User: How does an antibody grip a surface where greasy side chains sit among charges and exposed backbone? The target is the putative HNH nuclease YajD from Bacillota, possibly just one domain of it.

Target sequence: MALKKTCACGKIIDYNQKYCKECEKKYEQERRESNKQYDRHVRYSKDNIKYSKFYHSAEWVKVRQVAIVRDHALCQDCLKENRITPYDTVHHIVPIKQDWDKRLDVDNLVCLCESCHQKRHKELK

Starting antibody Fv: VH: EVQLLESGPELVRLGASVKVSCKASGYTFTFDFIYWVKQSHGKSLEWIGYIYILLGKASYNQKFKGKATLTVDKSSSTAFMHLNSLTSEDSAVYYCARFYDNGYGPIPFAYWGQGTSVTVSS VL: DIVMTQAAPSVPVTPGESVSISCRSSKSLVGSNGDSRLYWFLQRPGQSPQLLIYRASNRFSGVPDRFSGSGSGTAFTLRISKVEAEDVGVYYCMQSIETPLTFGGGTKLDVK

The two are predicted to dock like this:
Amino acid sequence: MALKKTCACGKIIDYNQKYCKECEKKYEQERRESNKQYDRHVRYSKDNIKYSKFYHSAEWVKVRQVAIVRDHALCQDCLKENRITPYDTVHHIVPIKQDWDKRLDVDNLVCLCESCHQKRHKELK
Amino acid sequence: EVQLLESGPELVRLGASVKVSCKASGYTFTFDFIYWVKQSHGKSLEWIGYIYILLGKASYNQKFKGKATLTVDKSSSTAFMHLNSLTSEDSAVYYCARFYDNGYGPIPFAYWGQGTSVTVSS
Amino acid sequence: DIVMTQAAPSVPVTPGESVSISCRSSKSLVGSNGDSRLYWFLQRPGQSPQLLIYRASNRFSGVPDRFSGSGSGTAFTLRISKVEAEDVGVYYCMQSIETPLTFGGGTKLDVK
């Protein structure tokens, strides 16, 4: 039997699917609106165009979802301390500005809450 | 179609306990959080806590530790909130709400139950 | 705890007019990735709250485009253009940058 998983709406779908048909339509609309906010917040800068395009790419959306499913939507640093905390971001362990080639490496991704995300940023030099 | 259906109104005695249910339909519980919110009459909303469905583990607003207990029954797709030692200050409408992830991050309180009115009488 | 303040408890409005509802937080709501963890809800009379705006400026699915959110940091605005009679209710802001999750006191939109 092929592996199954649950869509956010509760429908059973194949593990290889991201969403059911109805949820895919909703997510596409919400994704477009989220992209508008992201572009508005990123200060327009010639150096930021490359990274902005990456974060809107289909490849990023796909690998980001793989990391969320792997991490069960939980902050992994909190989980190591037996705390159950919803994630806030999918963090690149090695930043994409430091190693662009690792931008889509799922092993370079981890779900973190805001507090743990800030802690990891402070530890980078 | 996702729905969160809460149990009906409750009239309970001072000092008693009450259990409010929140039944999910249109999806299977997996990587999901159910939030609980209190709204006293004519007042704002207060977050009580959330429960992570897969592990049945909860996190609470400190104000409600000792007052509220959150549980889940995965076989019936139902989340529960138990309130103990009821006083008149516990009279309120209690909502459950659902976590949602649109692929760009979590959205707390994305979908809400219809509310359960709890009235504490002496 | 982060205090969310909606200074106006009530705002009268005539259908067809535009209105803005303000919300302030006692601490910055900006996450390390640059977004603001601020959410707007509408509670119509006799109904449960419904999500309108997530992360300061994004309309939730099914929300009409006459609703828009703006602001960052500690000051936020919900704008409703061309108000309709069905927009009557109480509007709440909420923050999710840290626990406990906290709501504003609400602003009642009194559509005349």
């Amino acid at each position: 039997m092929a592996l199954k998983k649950t869509c956010a709406c509760g429908k059973i779908i194949d593990y290889n699917q991201k969403y059911c048909k109805e949820c895919e339509k909703k997510y596409e609309q919400e994704r477009r609106e989220s992209n508008k906010q992201y572009d508005r917040h990123v200060r327009y800068s010639k150096d930021n165009i490359k990274y902005s395009k990456f974060y809107h790419s289909a490849e990023w959306v796909k690998v980001r979802q793989v990391a969320i499913v792997r991490d069960h939507a939980l902050c992994q640093d909190c989980l190591k301390e037996n705390r159950i905390t919803p994630y806030d971001t999918v963090h690149h362990i090695v930043p994409i500005k430091q190693d662009w080639d690792k931008r889509l490496d799922v092993d370079n991704l981890v779900c973190l809450c805001e507090s743990c995300h800030q802690k990891r940023h402070k530890e980078l030099k | 179609e996702v729905q969160l259906l809460e149990s009906g109104p409750e009239l309970v005695r001072l000092g008693a306990s009450v259990k409010v249910s929140c039944k999910a339909s249109g999806y299977t519980f997996t990587f999901d959080f159910i939030y609980w919110v209190k709204q006293s009459h004519g007042k704002s909303l207060e977050w009580i806590g959330y429960i992570y469905i897969l592990l049945g583990k909860a996190s609470y607003n400190q104000k409600f530790k000792g007052k509220a207990t959150l549980t889940v029954d995965k076989s019936s797709s139902t989340a529960f909130m138990h309130l103990n030692s009821l006083t008149s200050e516990d009279s309120a409408v209690y909502y459950c709400a659902r976590f949602y992830d649109n692929g760009y991050g979590p959205i707390p309180f994305a979908y809400w139950g219809q509310g359960t009115s709890v009235t504490v009488s002496s | 705890d982060i205090v969310m303040t909606q200074a106006a408890p009530s705002v009268p409005v005539t259908p067809g007019e535009s209105v803005s509802i303000s919300c302030r937080s006692s601490k910055s709501l900006v996450g390390s990735n640059g977004d603001s963890r601020l959410y707007w809800f509408l509670q119509r009379p006799g109904q449960s709250p419904q999500l309108l705006i997530y992360r300061a400026s994004n309309r939730f699915s099914g929300v009409p485009d006459r609703f828009s959110g703006s602001g960052s940091g500690t000051a936020f605005t919900l704008r409703i253009s061309k108000v309709e009679a069905e927009d009557v209710g109480v509007y709440y802001c909420m923050q999710s940058i840290e626990t406990p999750l906290t709501f504003g006191g609400g602003t009642k939109l009194d559509v005349k």

Advisor: It has to cover the nonpolar parts while giving buried polar groups partners in place of water. Here that means helices and a loop region, including Leu74, Ile84, Pro86 and Tyr87. All structures and binding changes discussed are computed, and none is confirmed by measurement.

Binder residues carry HC or LC for heavy or light chain, and unprefixed residues are the target's. Numbering is sequential along each chain. The baseline is the best design so far.

User: True or false: LC Ser61→Gln, in CDR-L2, changes binding very little.

Advisor: True, as predicted. The serine only grazes Lys26, and the glutamine finds no lasting partner in a shifted pose. The position seems peripheral, and the baseline stays.

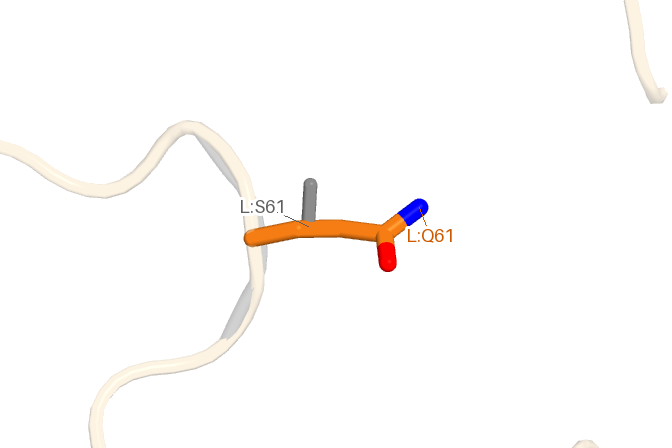
LC Ser61→Gln, old binder overlaid on the new pose, with the old side chain gray and the new orange; target residues, blue in close-ups, are too distant to appear. Each close-up shows one of several predicted models, with close polar atoms joined by dashes; the text goes by what most predictions agree on, which may be fewer bonds.

User: Say whether HC Pro106→Ala, in CDR-H3, raises binding.

Advisor: It does in the prediction, and becomes the baseline. Alanine rests against Tyr87 and Asp88, as proline does. The pose shifts: HC Phe31 reaches Ala73, LC Ser32 leans on His117, and LC Arg55 hydrogen-bonds to the Asp88 backbone, while HC Phe33 leaves Ile84. Removing proline's constraint may let the loop settle better.

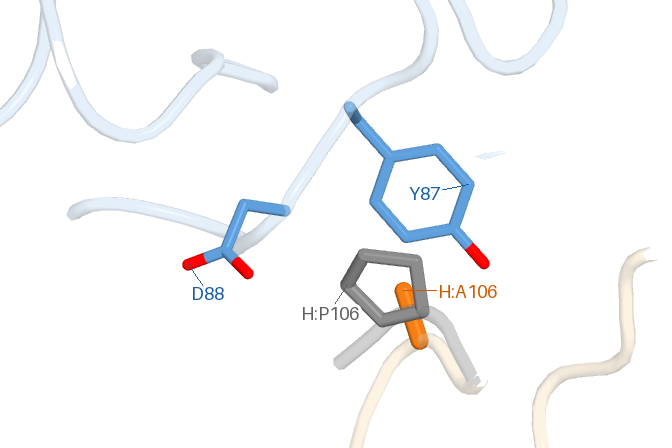
HC Pro106→Ala beside Tyr87 and Asp88, with the old binder overlaid on the new pose.

User: Does the HC Asp101→Trp variant, in CDR-H3, retain less affinity than the baseline?

Advisor: Yes, far less predicted affinity. The aspartate forms a salt bridge with Arg64 and both touches and hydrogen-bonds to Tyr87. Tryptophan yields no reliable pose, so its contacts are unknown, but a bulky, neutral ring probably suits this polar spot poorly.

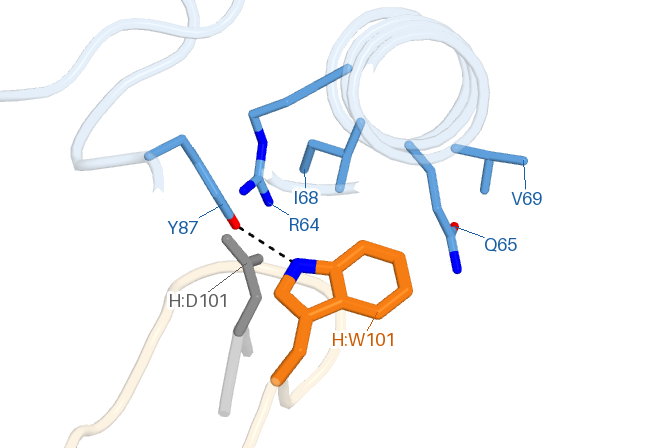
HC Asp101→Trp with Arg64, Ile68 and Tyr87.

User: True or false: HC Phe99→Ile, in CDR-H3, changes binding very little.

Advisor: False; predicted binding deteriorates. Phenylalanine lies against Tyr87, whereas isoleucine meets Pro86. In the shifted pose HC Phe33 regains Ile84, but HC Asp101 loses its Arg64 salt bridge and its packing with Tyr87, and HC Ala106 leaves Asp88. Contact with Tyr87 may help position the loop.

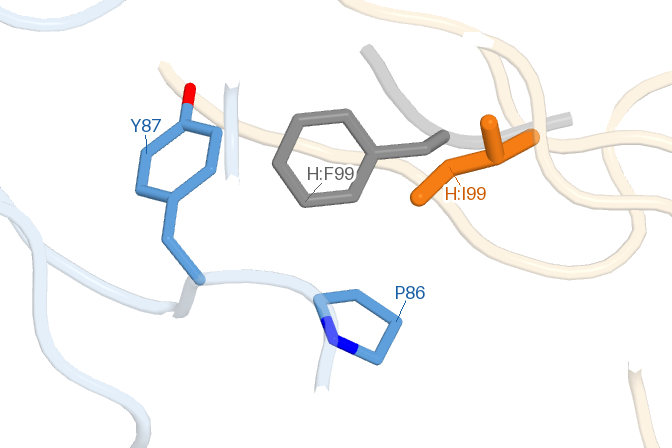
HC Phe99→Ile beside Pro86 and Tyr87.

User: Say whether HC Tyr104→His, in CDR-H3, raises binding.

Advisor: It doesn't; it lowers computed binding. Tyrosine covers His56 and Val61, while the smaller, more polar histidine just brushes Arg64. The pose shifts, breaking the contact of HC Phe31 with Ala73 and of LC Arg55 with the Asp88 backbone. This helical patch seems to prefer the larger ring.

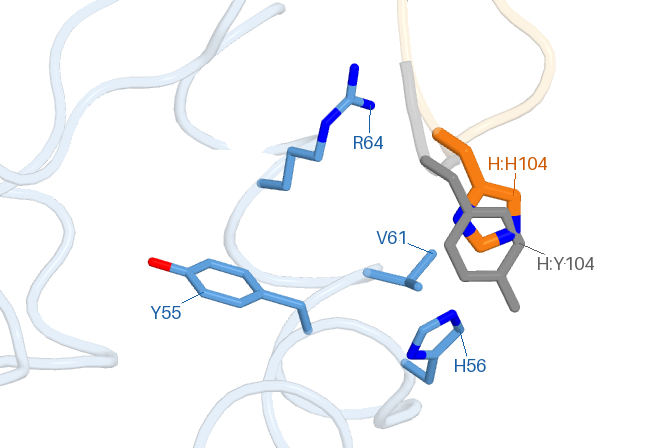
HC Tyr104→His with Tyr55, His56, Val61 and Arg64.

User: Does the HC Phe31→Pro variant, in CDR-H1, retain less affinity?

Advisor: Yes, it is predicted to retain less. Phenylalanine spans Val69, His72 and Ala73; proline keeps His72 and Ala73 but misses Val69. Proline also restricts the backbone and removes its amide hydrogen, which may matter more than the lost contact.

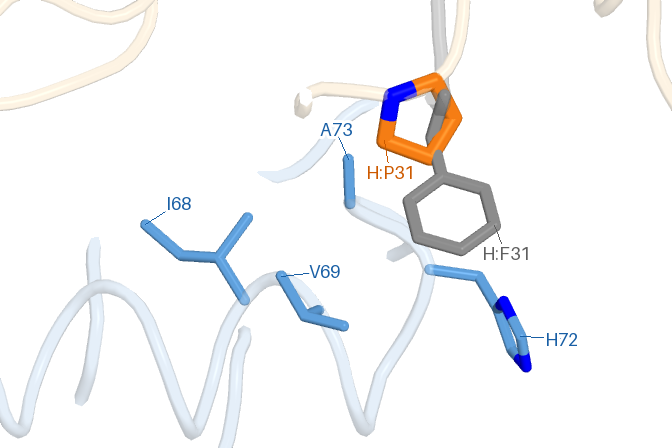
HC Phe31→Pro with Val69, His72 and Ala73.

User: True or false: HC Gly103→Leu, in CDR-H3, changes binding very little.

Advisor: False; modelled binding deteriorates sharply. Leucine keeps glycine's backbone hydrogen bond to Arg64 and adds contact with Val61, and the HC Asn102 backbone also bonds to Arg64. However, Asp88 loses its contact with HC Ala106 and its salt bridge with LC Arg55. The loop may need glycine's flexibility or small size.

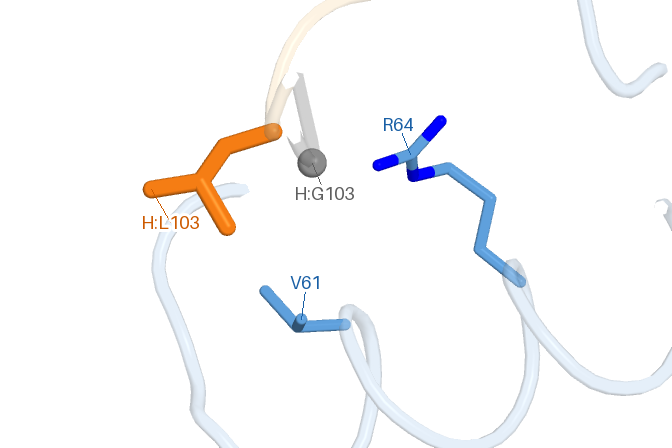
HC Gly103→Leu beside Val61 and Arg64.

User: Say whether HC Phe99→Met raises binding.

Advisor: It doesn't; predicted binding falls. The contact with Tyr87 disappears, methionine makes no lasting replacement, and the antibody adopts a different pose. As with isoleucine, hydrophobicity alone appears insufficient.

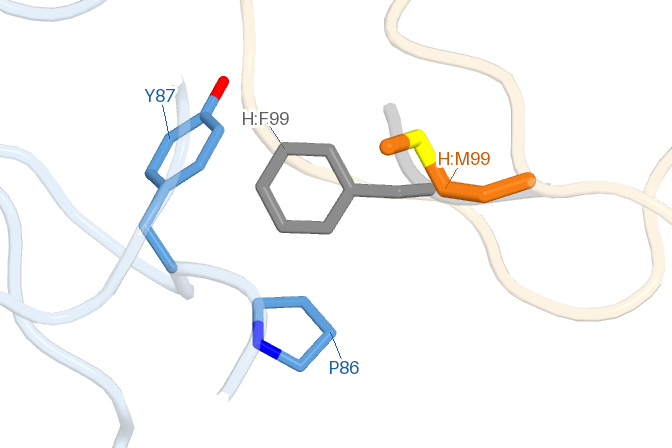
HC Phe99→Met with Pro86 and Tyr87.

User: Does the HC Asp101→Gln variant retain less affinity?

Advisor: Yes, less by prediction. Glutamine preserves the hydrogen bond and packing with Tyr87 but cannot form the Arg64 salt bridge. As the pose shifts, HC Phe33 gains Ile84 and HC Phe31 loses Ala73. Together with tryptophan, this suggests that the negative charge matters.

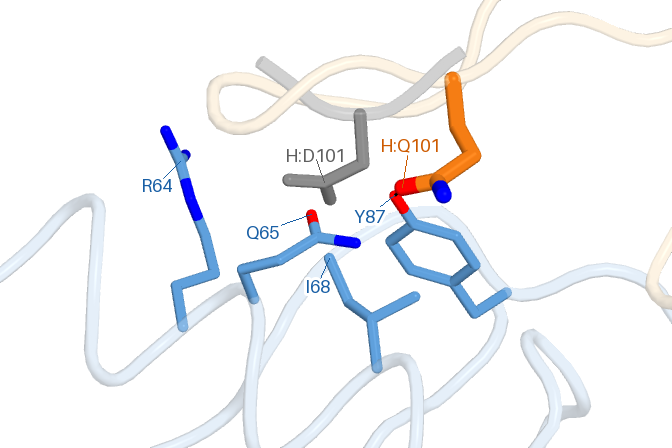
HC Asp101→Gln with Arg64, Gln65 and Tyr87.

User: True or false: HC Phe33→Leu, in CDR-H1, changes binding very little.

Advisor: False; predicted binding drops steeply. Phenylalanine sits against Leu74, Thr85 and Pro86, while the leucine variant cannot be placed with confidence. A broad, flat ring may fill this space in a way that a branched chain cannot.

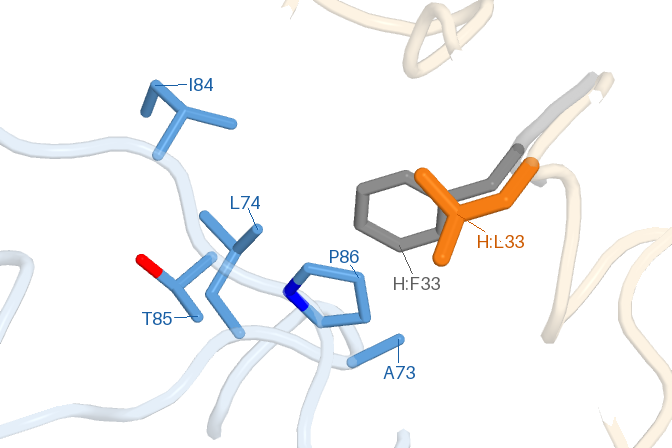
HC Phe33→Leu near Leu74, Thr85 and Pro86, with the variant overlaid on the earlier design's pose.

User: Say whether HC Tyr50→Arg, in CDR-H2, raises binding.

Advisor: It does, computationally, and joins HC Ala106 in the baseline. Arginine keeps tyrosine's contact with Pro86 but gives up its hydrogen bond to the Ile84 backbone. The pose shifts, bringing HC Phe33 onto Ile84 and HC Phe31 off Ala73. That exchange also occurs in the weaker HC Gln101 variant, so the contacts don't explain the gain.

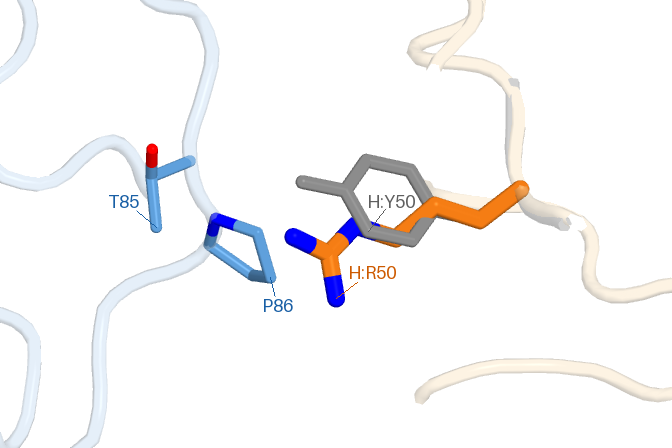
HC Tyr50→Arg beside Thr85 and Pro86, with the old binder overlaid on the new pose.

User: Does the HC Phe33→Ile variant retain less affinity?

Advisor: Yes, much less is predicted. The ring now covers Leu74, Ile84 and Pro86, and isoleucine, like leucine, leaves the pose uncertain. Both are hydrophobic, so size and shape probably count here.

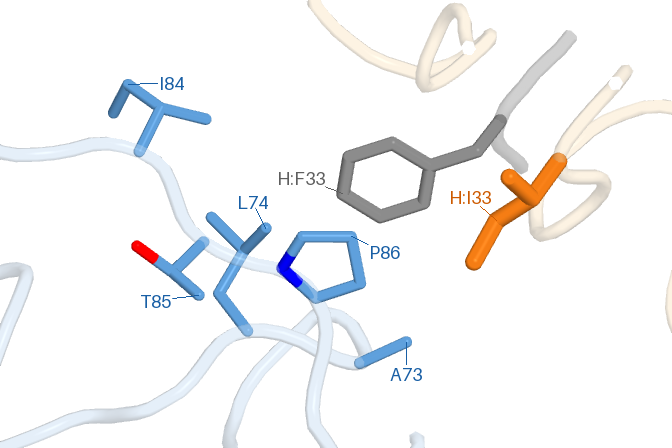
HC Phe33→Ile with Leu74, Ile84 and Pro86.

User: True or false: HC Phe31→Leu changes binding very little.

Advisor: True in the prediction, so the baseline stands. Phenylalanine now touches Val69 and His72, and leucine keeps only His72. Since Val69 appears dispensable, proline's cost more likely comes from its backbone constraint or compact shape.

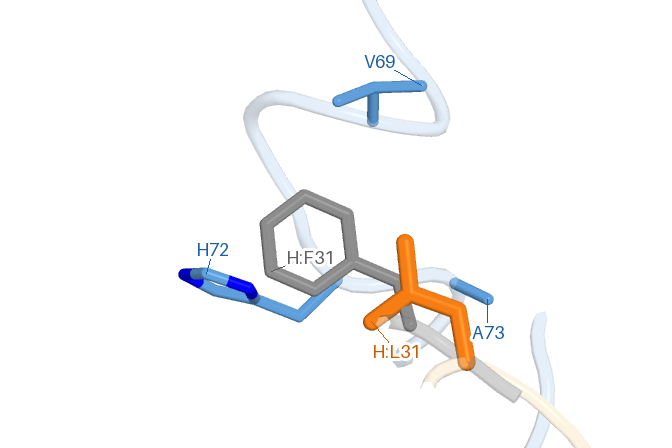
HC Phe31→Leu with Val69, His72 and Ala73.

User: Say whether HC Arg98→Tyr, at the base of CDR-H3, raises binding.

Advisor: It doesn't; it greatly lowers predicted binding. Neither residue holds a lasting target contact, yet the pose shifts. HC Phe31 gains Ala73, LC Ser32 meets His121, and the LC Val30 backbone bonds to Gln118. Meanwhile, HC Asp101 stops packing against Tyr87, and LC Arg55 loses its Asp88 salt bridge. Arginine here often supports the loop's shape, so the effect may be indirect.

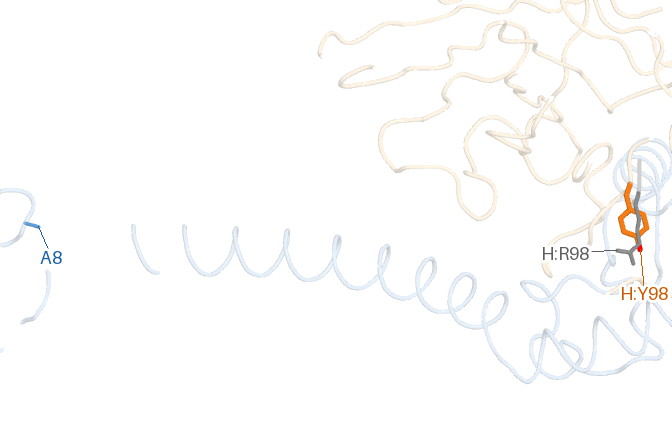
HC Arg98→Tyr with Ala8.

User: Does the HC Phe99→Arg variant retain less affinity?

Advisor: No, it holds more predicted affinity and becomes the baseline. Phenylalanine here touches Pro86 and Tyr87; arginine lies along Tyr87 and hydrogen-bonds to its backbone. The gain comes despite a shift in which HC Asp101 stops packing against Tyr87 and LC Arg55 loses its bonds to Asp88. Arginine's flat, hydrogen-donating tip plausibly offers what isoleucine and methionine lack, though those changes belong to an earlier baseline.

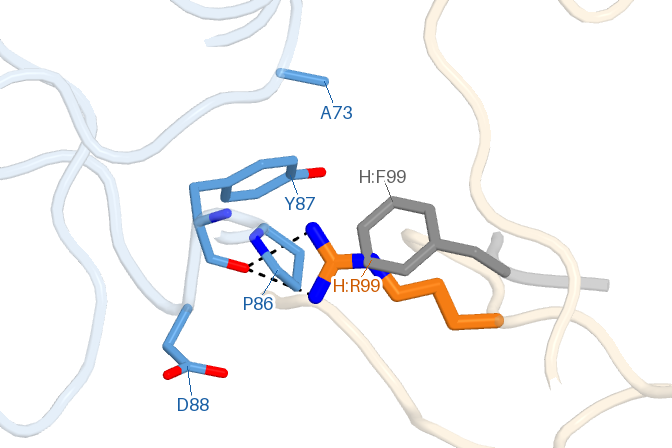
HC Phe99→Arg with Pro86, Tyr87 and Asp88.

User: True or false: LC Gly31→Tyr, in CDR-L1, changes binding very little.

Advisor: False; computed binding is far weaker. Glycine only skims Glu114, whereas tyrosine presses against it and forms a hydrogen bond. But the pose shifts, separating LC Ile97 from Glu114 and HC Tyr104 from Val61. The added bulk may disturb more than the new bond repays.

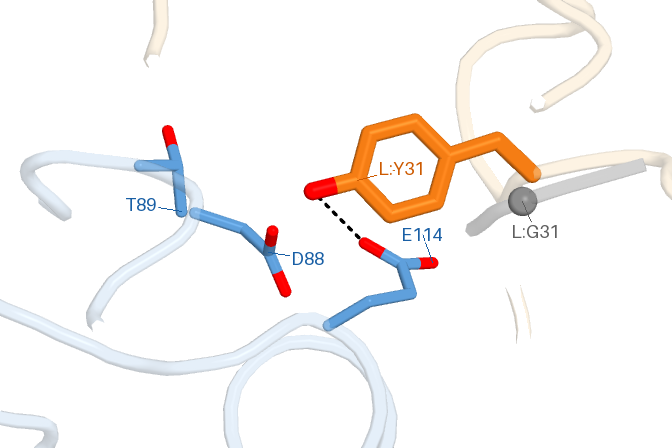
LC Gly31→Tyr with Asp88, Thr89 and Glu114, with the old binder overlaid on the new pose.

User: Say whether HC Phe33→Gln raises binding.

Advisor: It doesn't; predicted binding falls a long way. Glutamine keeps Pro86 but loses the ring's contacts with Leu74 and Ile84, and HC Ala106 parts from Tyr87. A polar amide seems poor cover for this greasy patch.

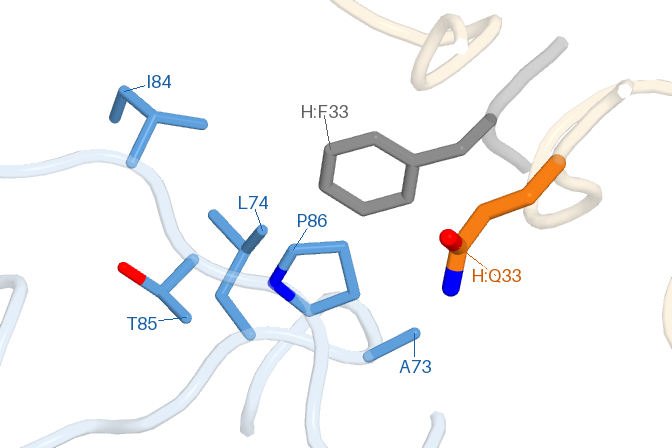
HC Phe33→Gln with Leu74, Ile84 and Pro86.

User: Which design is best overall?

Advisor: The one combining HC Pro106→Ala, HC Tyr50→Arg and HC Phe99→Arg. It is predicted to bind far better than the start, with a confidently modelled interface.

Final sequence: VH: EVQLLESGPELVRLGASVKVSCKASGYTFTFDFIYWVKQSHGKSLEWIGRIYILLGKASYNQKFKGKATLTVDKSSSTAFMHLNSLTSEDSAVYYCARRYDNGYGAIPFAYWGQGTSVTVSS VL: DIVMTQAAPSVPVTPGESVSISCRSSKSLVGSNGDSRLYWFLQRPGQSPQLLIYRASNRFSGVPDRFSGSGSGTAFTLRISKVEAEDVGVYYCMQSIETPLTFGGGTKLDVK

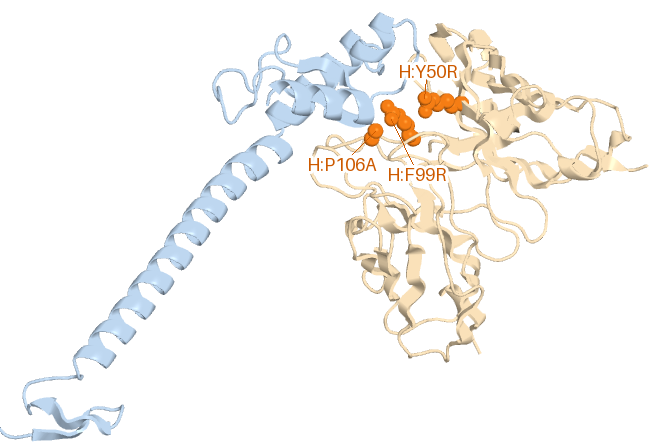
The whole final complex, with the target pale blue, the binder pale orange and side chains that differ from the start as orange spheres.

User: What does this target want from a binder?

Advisor: The predictions favor an aromatic ring at HC 33 over Leu74, Ile84 and Pro86, a negative charge at HC 101 facing Arg64, and a large ring at HC 104 against Tyr55, His56 and Val61. Around Pro86 and Tyr87, they favor arginine at HC 50 and HC 99, and alanine over proline at HC 106. HC 31 accepts phenylalanine or leucine.

HC Tyr52, HC Leu55 and HC Lys57 also meet Ile84, while LC Ser32, LC Arg37 and LC Ile97 engage Glu114, though no variant tests these positions.

The predictions argue against shrinking the rings at HC 33 and HC 104, neutralizing HC Asp101, placing proline at HC 31 or a nonaromatic hydrophobe at HC 99, and swapping HC Arg98 for tyrosine. They also favor keeping HC Gly103 and LC Gly31, where bulky side chains add local contacts but cost others across the interface.